Designing an antibody Fv against HPr

The target is phosphocarrier protein HPr from Clostridiaceae: MIRKEFVIRNELGLHSRAAALFVKTTNKFMSDIFIERQDEKVNAKSIMGIMALGISKNSKITIVIDGPDEMEAIKALEKVINEDLLNL

The starting heavy (HC) and light (LC) chains, each numbered sequentially, are: VH: EVQLLESGPELVRLGASVKVSCKASGYTFTNNVDYWVKQSHGKSLEWIGYIITKFRSASYNQKFKGKATLTVDKSSSTAFMHLNSLTSEDSAVYYCARASKDLITGSYKFYWGQGTSVTVSS VL: DIVMTQAAPSVPVTPGESVSISCRSSKSLDGELWISKLYWFLQRPGQSPQLLIYRASNRQSGVPDRFSGSGSGTAFTLRISKVEAEDVGVYYCMQYLSRENTFGGGTKLDVK

In silico complex, binder last:
């Protein structure tokens, strides 16, 4: 199991096309993936769940990953958050 | 329908190496984990390791690090287990198994090969 | 490593009776996700293992509903209601919470 904290830096946060790209990425993996924010936890593979968290620019979130491909999943999510979302 | 076909029985000498193959046929899901399991005669199942076909990323039971090497050939849909420096303790049936998650239903599919008997002659 | 213990190496049963098979882990299998990472497998004599239960309680497709899994944390149970002669074999629990997966020692169901 992996827990890692991120700060969301892209203008859209996790809304609109940014949320769609994020969820497309999380759904590539067999591992269970969750986002925690301020004691709320949602399934990171559910676009409706993620958008309900209201994650805006500069939000601090924790991603929890648990499964056989968790190391590959965290690397992909690091790239999405720190690179791909910034280039939308 | 997915089938896993393992290579046939192996009789090998002490200190030699063996390579067991596991070929998948039929429809496969995009997210797969290929497990390798050892069963000595009359004993419990023992996990050797797994490999994630998509990433070629392997994880091993500590007891099998240095003994077993897991690889995949994506073009032939075949997973391989290589065992080196064989001893009599390596005589066992070796299974491959594939865990796949159905992305539509979320249910798990778990398929097993027929087993490969490896006999190490002293 | 997470140690998986099946305390009973064998359980005798008469066809038509119900039986429970226990499995315990040295560490909680739920972690922080509330999803128990536990498989149950059946290995019939001379056959490869087959999956019965995943996530401690979810039946694999095609598994009869007389098989049910329960439990969480460190204690898990496989229940077989109305045992049939075909249910003979060895039942294994396996944890997949850690990347180094481990099996229990197995419990043989000895059907008369």
């Amino acid at each position: 199991m992996i827990r890692k904290e991120f700060v969301i830096r892209n203008e859209l946060g996790l809304h609109s096309r940014a949320a769609a790209l994020f969820v497309k990425t999380t759904n590539k993996f067999m591992s269970d993936i969750f986002i925690e924010r301020q004691d709320e936890k949602v399934n990171a593979k559910s676009i409706m769940g993620i958008m309900a968290l209201g994650i805006s620019k500069n939000s601090k979130i924790t991603i929890v990953i648990d499964g056989p491909d968790e190391m590959e999943a965290i690397k992909a999510l690091e790239k999405v958050i720190n690179e791909d979302l910034l280039n939308l | 329908e997915v089938q896993l076909l393992e290579s046939g029985p192996e009789l090998v000498r002490l200190g030699a190496s063996v390579k067991v193959s596991c070929k998948a046929s039929g429809y496969t899901f995009t997210n797969n984990v290929d497990y390798w399991v050892k069963q000595s005669h009359g004993k419990s199942l023992e996990w050797i390791g797994y490999i994630i076909t998509k990433f070629r990323s392997a994880s091993y039971n500590q007891k099998f690090k240095g003994k077993a090497t897991l690889t995949v050939d994506k073009s032939s849909s075949t997973a391989f287990m290589h065992l080196n420096s064989l001893t009599s303790e390596d005589s066992a049936v070796y299974y491959c198994a594939r865990a796949s998650k159905d992305l539509i239903t979320g249910s798990y599919k778990f398929y097993w090969g027929q087993g490969t008997s490896v006999t190490v002659s002293s | 490593d997470i140690v998986m213990t099946q305390a009973a190496p064998s359980v005798p049963v008469t066809p038509g009776e119900s039986v429970s098979i226990s499995c315990r882990s040295s560490k909680s299998l739920d972690g922080e996700l509330w999803i128990s990472k536990l498989y149950w497998f059946l290995q019939r004599p001379g056959q490869s293992p087959q999956l019965l239960i995943y996530r401690a309680s979810n039946r694999q497709s095609g598994v009869p509903d007389r098989f049910s899994g329960s439990g969480s944390g460190t204690a898990f149970t496989l229940r077989i209601s109305k045992v049939e002669a075909e249910d003979v074999g060895v039942y294994y629990c396996m944890q997949y919470l850690s990347r180094e997966n481990t099996f229990g020692g197995g419990t043989k169901l000895d059907v008369k």

Every structure and effect on binding here comes from computation, not experiment.

Is it true that HC N31R and K101Y with LC L29V and W34G would leave binding unaffected?

Result: No, predicted binding drops, and the starting design remains the baseline. Originally, HC N31 rests against target M30, while HC K101 sits near the like-charged target K45. Neither LC residue holds a steady contact. The candidate has no reliable pose, so contacts cannot explain the drop.

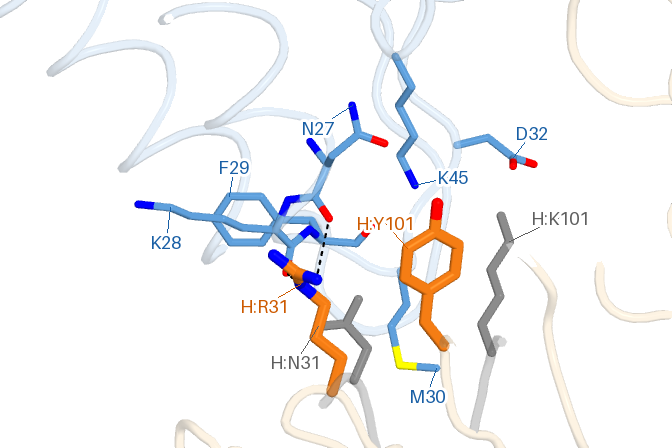
HC N31R and K101Y near target M30, D32 and K45, with old side chains gray, new ones orange and target residues blue. In every panel, a dashed line is a polar contact in that particular model; the text counts only contacts that most of the models share.

LC Y96W and S98G: keep or toss?

Result: Keep; predicted binding improves greatly, making this the baseline. Neither CDR-L3 position had a steady contact. Now LC W96 packs against target loop residue P68, and the LC G98 backbone hydrogen-bonds to target D66. Elsewhere, LC R99 reaches target P68 and M71, and HC K101 pairs with target D32. A broader ring and a flexible glycine plausibly seat the loop better, though their shares are inseparable.

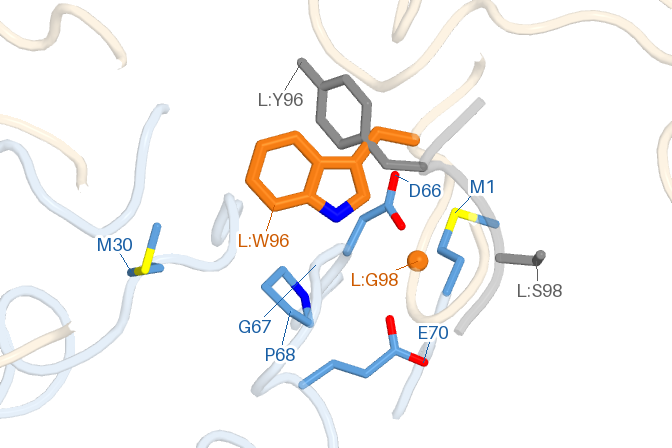
LC Y96W and S98G near target D66, G67 and P68.

If HC Y35F and F55L with LC I35V and G98N were adopted, would they be worth keeping?

Result: No, predicted binding declines sharply, with no dependable pose. In the baseline, HC F55 lies against target F29 and E72, LC G98 bonds to target D66, and both residues numbered 35 only graze HPr. Losing the aromatic ring or glycine's flexibility could be responsible.

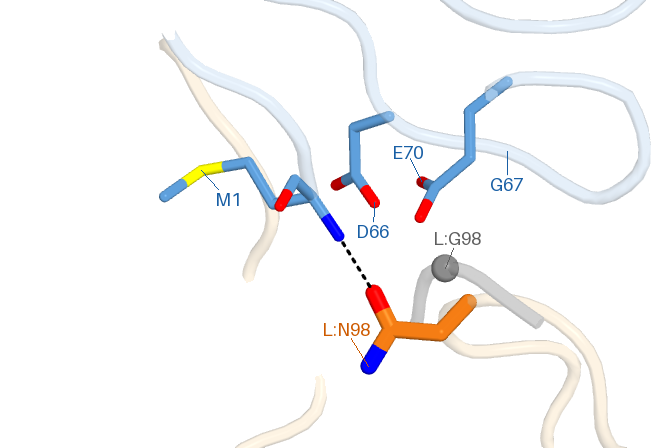
LC G98N near target D66, G67 and E70.

Which direction does binding move with HC K54Q and LC K37R?

Result: Downward in the prediction, so the baseline stands. LC K37 forms salt bridges with both D32 and D66 on the target's strands, whereas arginine retains only D32. HC 54 brushes target K28 either way, and HC Y108 gains contact with target M30. Lysine's compact charged tip may fit better between the two aspartates.

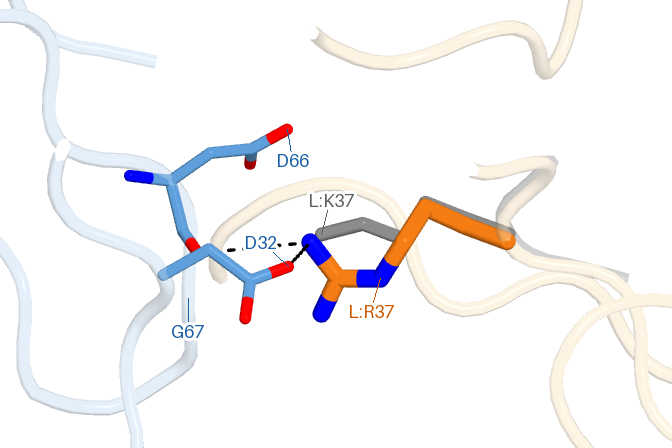
LC K37R near target D32 and D66.

Is it true that HC K54S, S57Y and A99M with LC R55N would leave binding unaffected?

Result: No, predicted binding falls steeply, and the pose becomes uncertain. The changes remove the HC serine that hydrogen-bonds to target E72 and the LC arginine that pairs with target D32. They also add bulk at HC 99, beside target M30, and shorten HC 54, which hardly meets HPr. Lost polar partners or crowding might explain the fall.

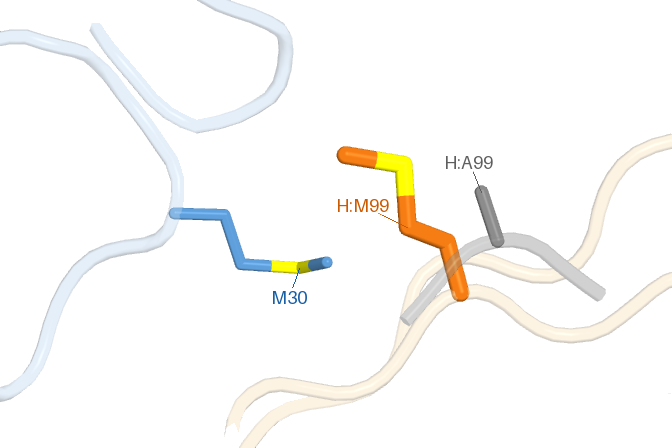
HC A99M near target M30.

HC N31R and K101Y with LC D30T and L33Y: keep or toss?

Result: Keep; predicted binding improves, giving a new baseline. LC L33 touched target F34 and K41. Tyrosine also covers target V64 and E36 and hydrogen-bonds to E36, suiting this partly greasy, partly charged strand surface. Neighboring LC E32 loses some packing, and LC 30 still has no steady contact.

HC R31 shifts the position's hydrogen bond from the backbone of target K28 to that of N27, and packs against K28 and M30. HC Y101 trades a salt bridge with target D32 and likely repulsion from K45 for packing on M30. Both HC changes appeared in the first candidate, so that drop may reflect its LC changes or its different baseline.

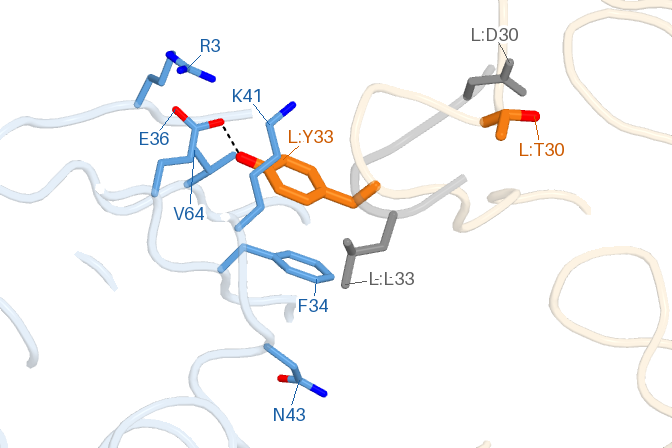
LC L33Y and D30T near target F34, E36, K41 and V64.

If HC F29S and N32E with LC L97I and R99E were adopted, would they be worth keeping?

Result: No, predicted binding declines heavily, leaving no trustworthy pose. LC R99 lies against target E70 and M71, so glutamate there could be repelled by E70. HC N32 and LC L97 only skim the target. HC F29 has no steady contact but may support its own loop.

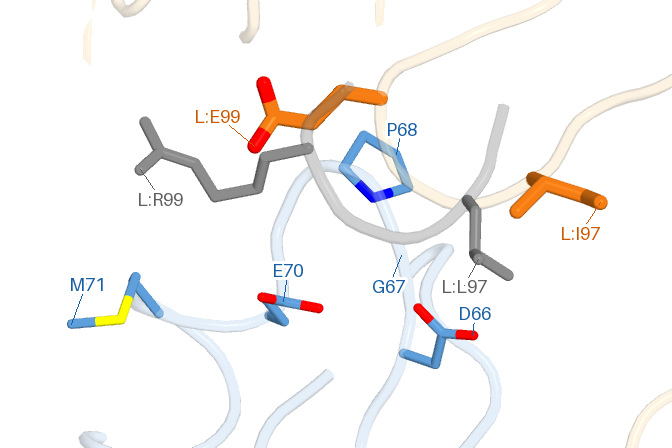
LC R99E and L97I near target D66, E70 and M71.

Which direction does binding move with HC V33L, I52L, K54R and Y108F?

Result: Upward in the prediction, and this becomes the baseline. HC L52 extends from target D69 to P68 and E72. HC F108 gives up a hydrogen bond to the backbone of target M30 but packs against both M30 and P68. HC L33 keeps P68 while losing M30. Closer nonpolar packing around the proline plausibly outweighs these losses and the new proximity of HC R54 to the like-charged target K28.

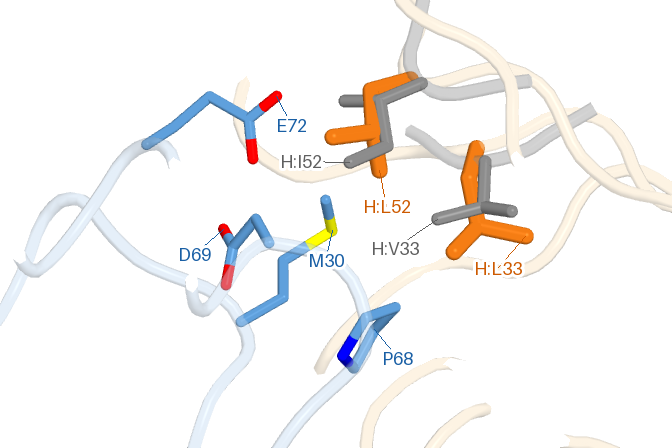
HC I52L and V33L near target M30, P68, D69 and E72.

Is it true that HC R31Y, L33V and F108R with LC R55T would leave binding unaffected?

Result: No, predicted binding drops a long way. HC R108 abandons target M30 and P68 and brings positive charge near target K45. LC T55 loses the salt bridge to target D32. HC Y31 touches only target K28, without the N27 hydrogen bond. HC V33 regains target M30, apparently too little compensation.

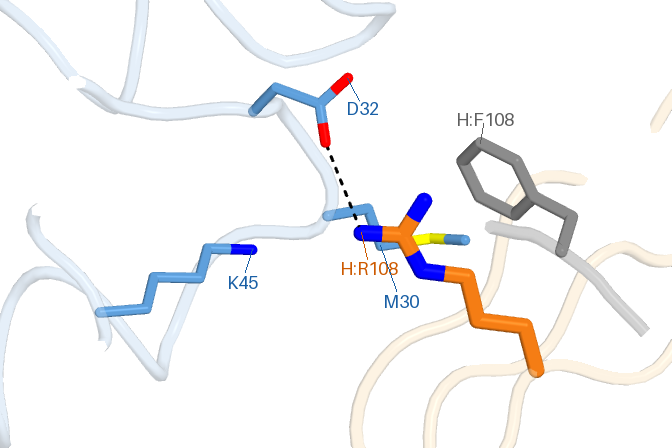
HC F108R near target M30, D32 and K45, with the old binder laid onto the new pose.

HC F55H with LC E32P, I35K and G98R: keep or toss?

Result: Toss; predicted binding worsens greatly, and no clear pose emerges. LC E32 had salt bridges to target R3 and K41, which proline cannot make. LC I35 against target F34 and HC F55 against target F29 both become more polar, and LC 98 again loses glycine. Any of these could contribute.

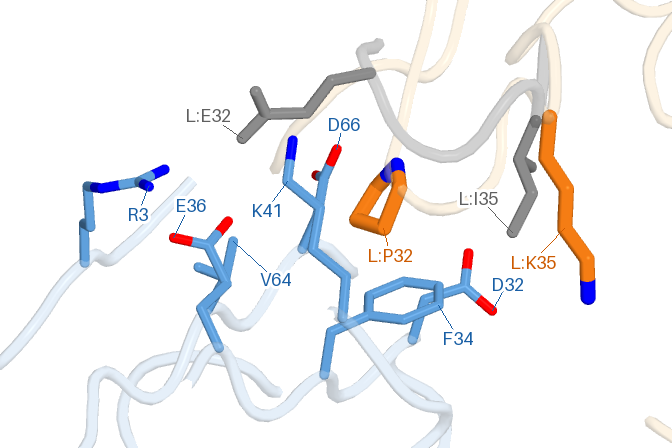
LC E32P and I35K near target R3, F34 and K41, with the variant laid onto the earlier design's pose.

If HC S57T and LC G31T were adopted, would they be worth keeping?

Result: Not especially; predicted binding barely changes, so the baseline stays. Threonine preserves the hydroxyl at HC 57 and its hydrogen bond to target E72. LC T31 adds contact with target M1, without evident benefit.

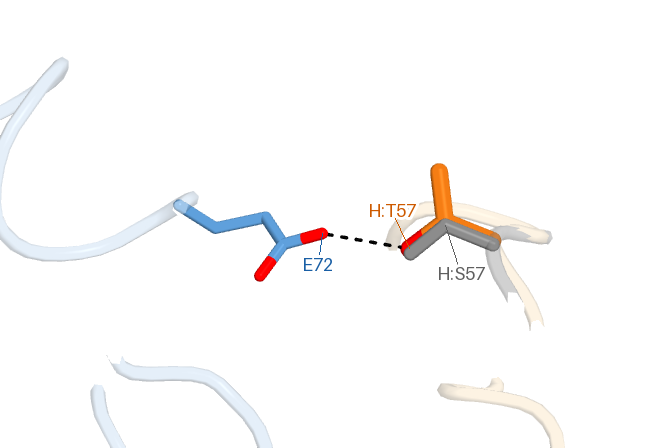
HC S57T near target E72.

Which direction does binding move with HC Y50R and S57D plus LC Y33W and G98I?

Result: Far downward in the prediction, with no settled pose. HC Y50 had packed against target P68 and bonded to its backbone. Aspartate at HC 57 would face the negative target E72, LC W33 lacks the hydroxyl suited to target E36, and LC I98 restricts the backbone beside target D66. No single cause can be isolated.

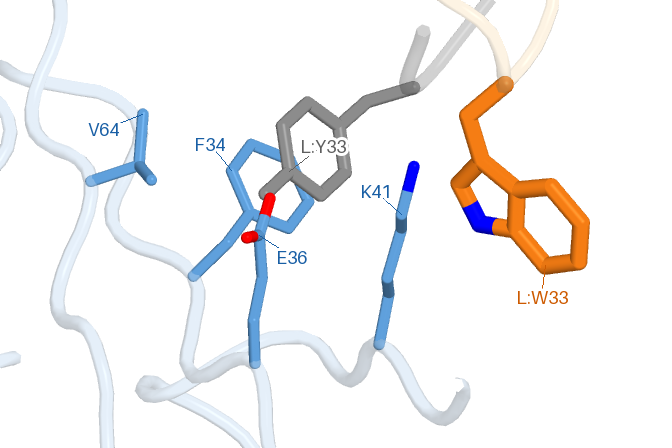
LC Y33W near target F34, E36, K41 and V64, with the variant laid onto the earlier design's pose.

Is it true that HC L52Y and Y101W with LC K37Q and G98N would leave binding unaffected?

Result: No, predicted binding falls sharply, and the Fv cannot be placed reliably. Bulkier HC residues may crowd target P68 and M30, while neutral LC Q37 cannot form the salt bridges to target D32 and D66. Every candidate replacing LC G98 has fared badly, though always alongside other changes.

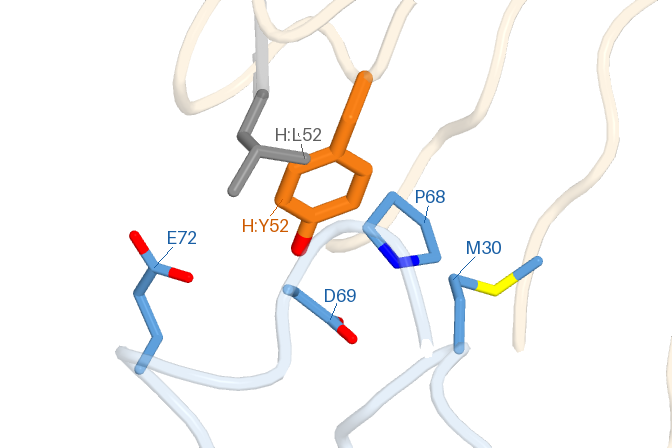
HC L52Y near target P68, D69 and E72.

HC N32S and T53P: keep or toss?

Result: Either; predicted binding is essentially unaffected, and the baseline is retained. HC 32 still grazes target M30, and HC 53 has no steady contact. HC R54 gains a hydrogen bond to the backbone of target K28, perhaps offsetting HC L52's lost packing on target P68 and E72.

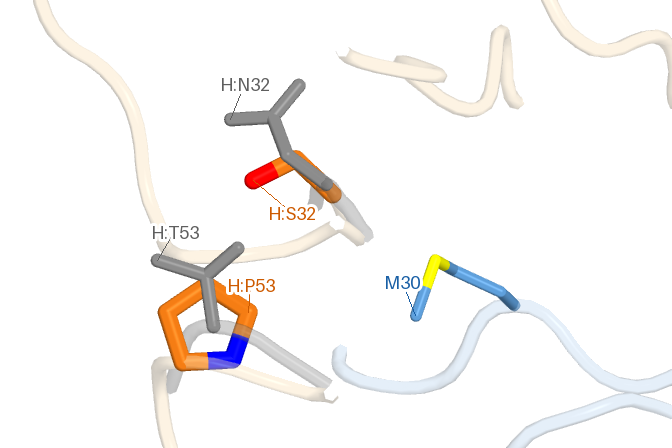
HC N32S and T53P near target M30.

If HC N32S and S57T were adopted, would they be worth keeping?

Result: Not especially; predicted binding stays about level, and neither is carried forward. HC S32 remains marginal to target M30, and HC T57 keeps the bond to target E72.

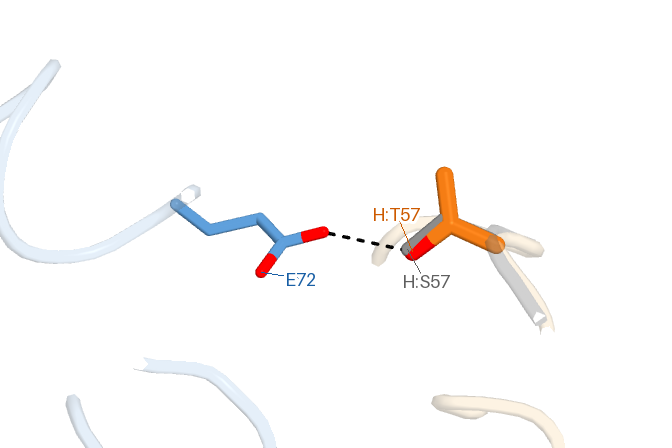
HC S57T near target E72.

The best design carries HC N31R, V33L, I52L, K54R, K101Y and Y108F with LC D30T, L33Y, Y96W and S98G. It is predicted to bind far better than the start: VH: EVQLLESGPELVRLGASVKVSCKASGYTFTRNLDYWVKQSHGKSLEWIGYILTRFRSASYNQKFKGKATLTVDKSSSTAFMHLNSLTSEDSAVYYCARASYDLITGSFKFYWGQGTSVTVSS VL: DIVMTQAAPSVPVTPGESVSISCRSSKSLTGEYWISKLYWFLQRPGQSPQLLIYRASNRQSGVPDRFSGSGSGTAFTLRISKVEAEDVGVYYCMQWLGRENTFGGGTKLDVK

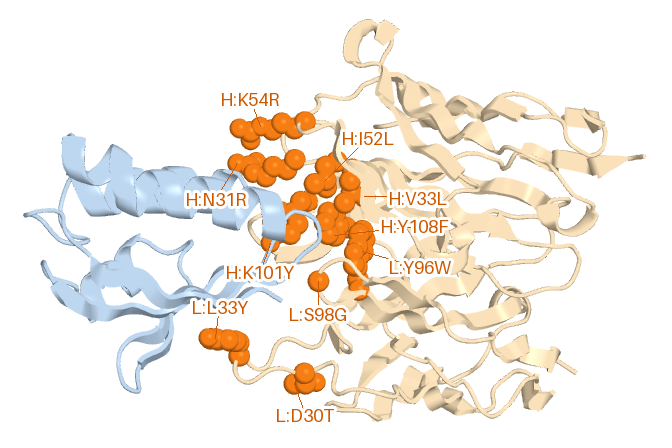
The whole final complex, with the target pale blue, the binder pale orange and side chains differing from the start as orange spheres.

The predictions favor nonpolar and aromatic packing around target M30 and P68, supplied by HC L33, Y50, L52, Y101 and F108 and LC W96, with HC F55 against target F29. On the target's strands, they favor LC Y33 across F34, E36, K41 and V64, LC K37 between D32 and D66, LC R55 at D32, and LC E32 facing R3 and K41. They also favor glycine at LC 98, a small hydroxyl residue at HC 57 for target E72, and arginines at HC 31 and LC 99 by target N27 and E70 respectively.

Because changes came in groups, individual preferences remain inferences. The predictions argue against acids facing target E70 or E72, positive charge replacing the ring at HC 108, loss of the salt bridges to target D32 and D66, and any side chain at LC 98.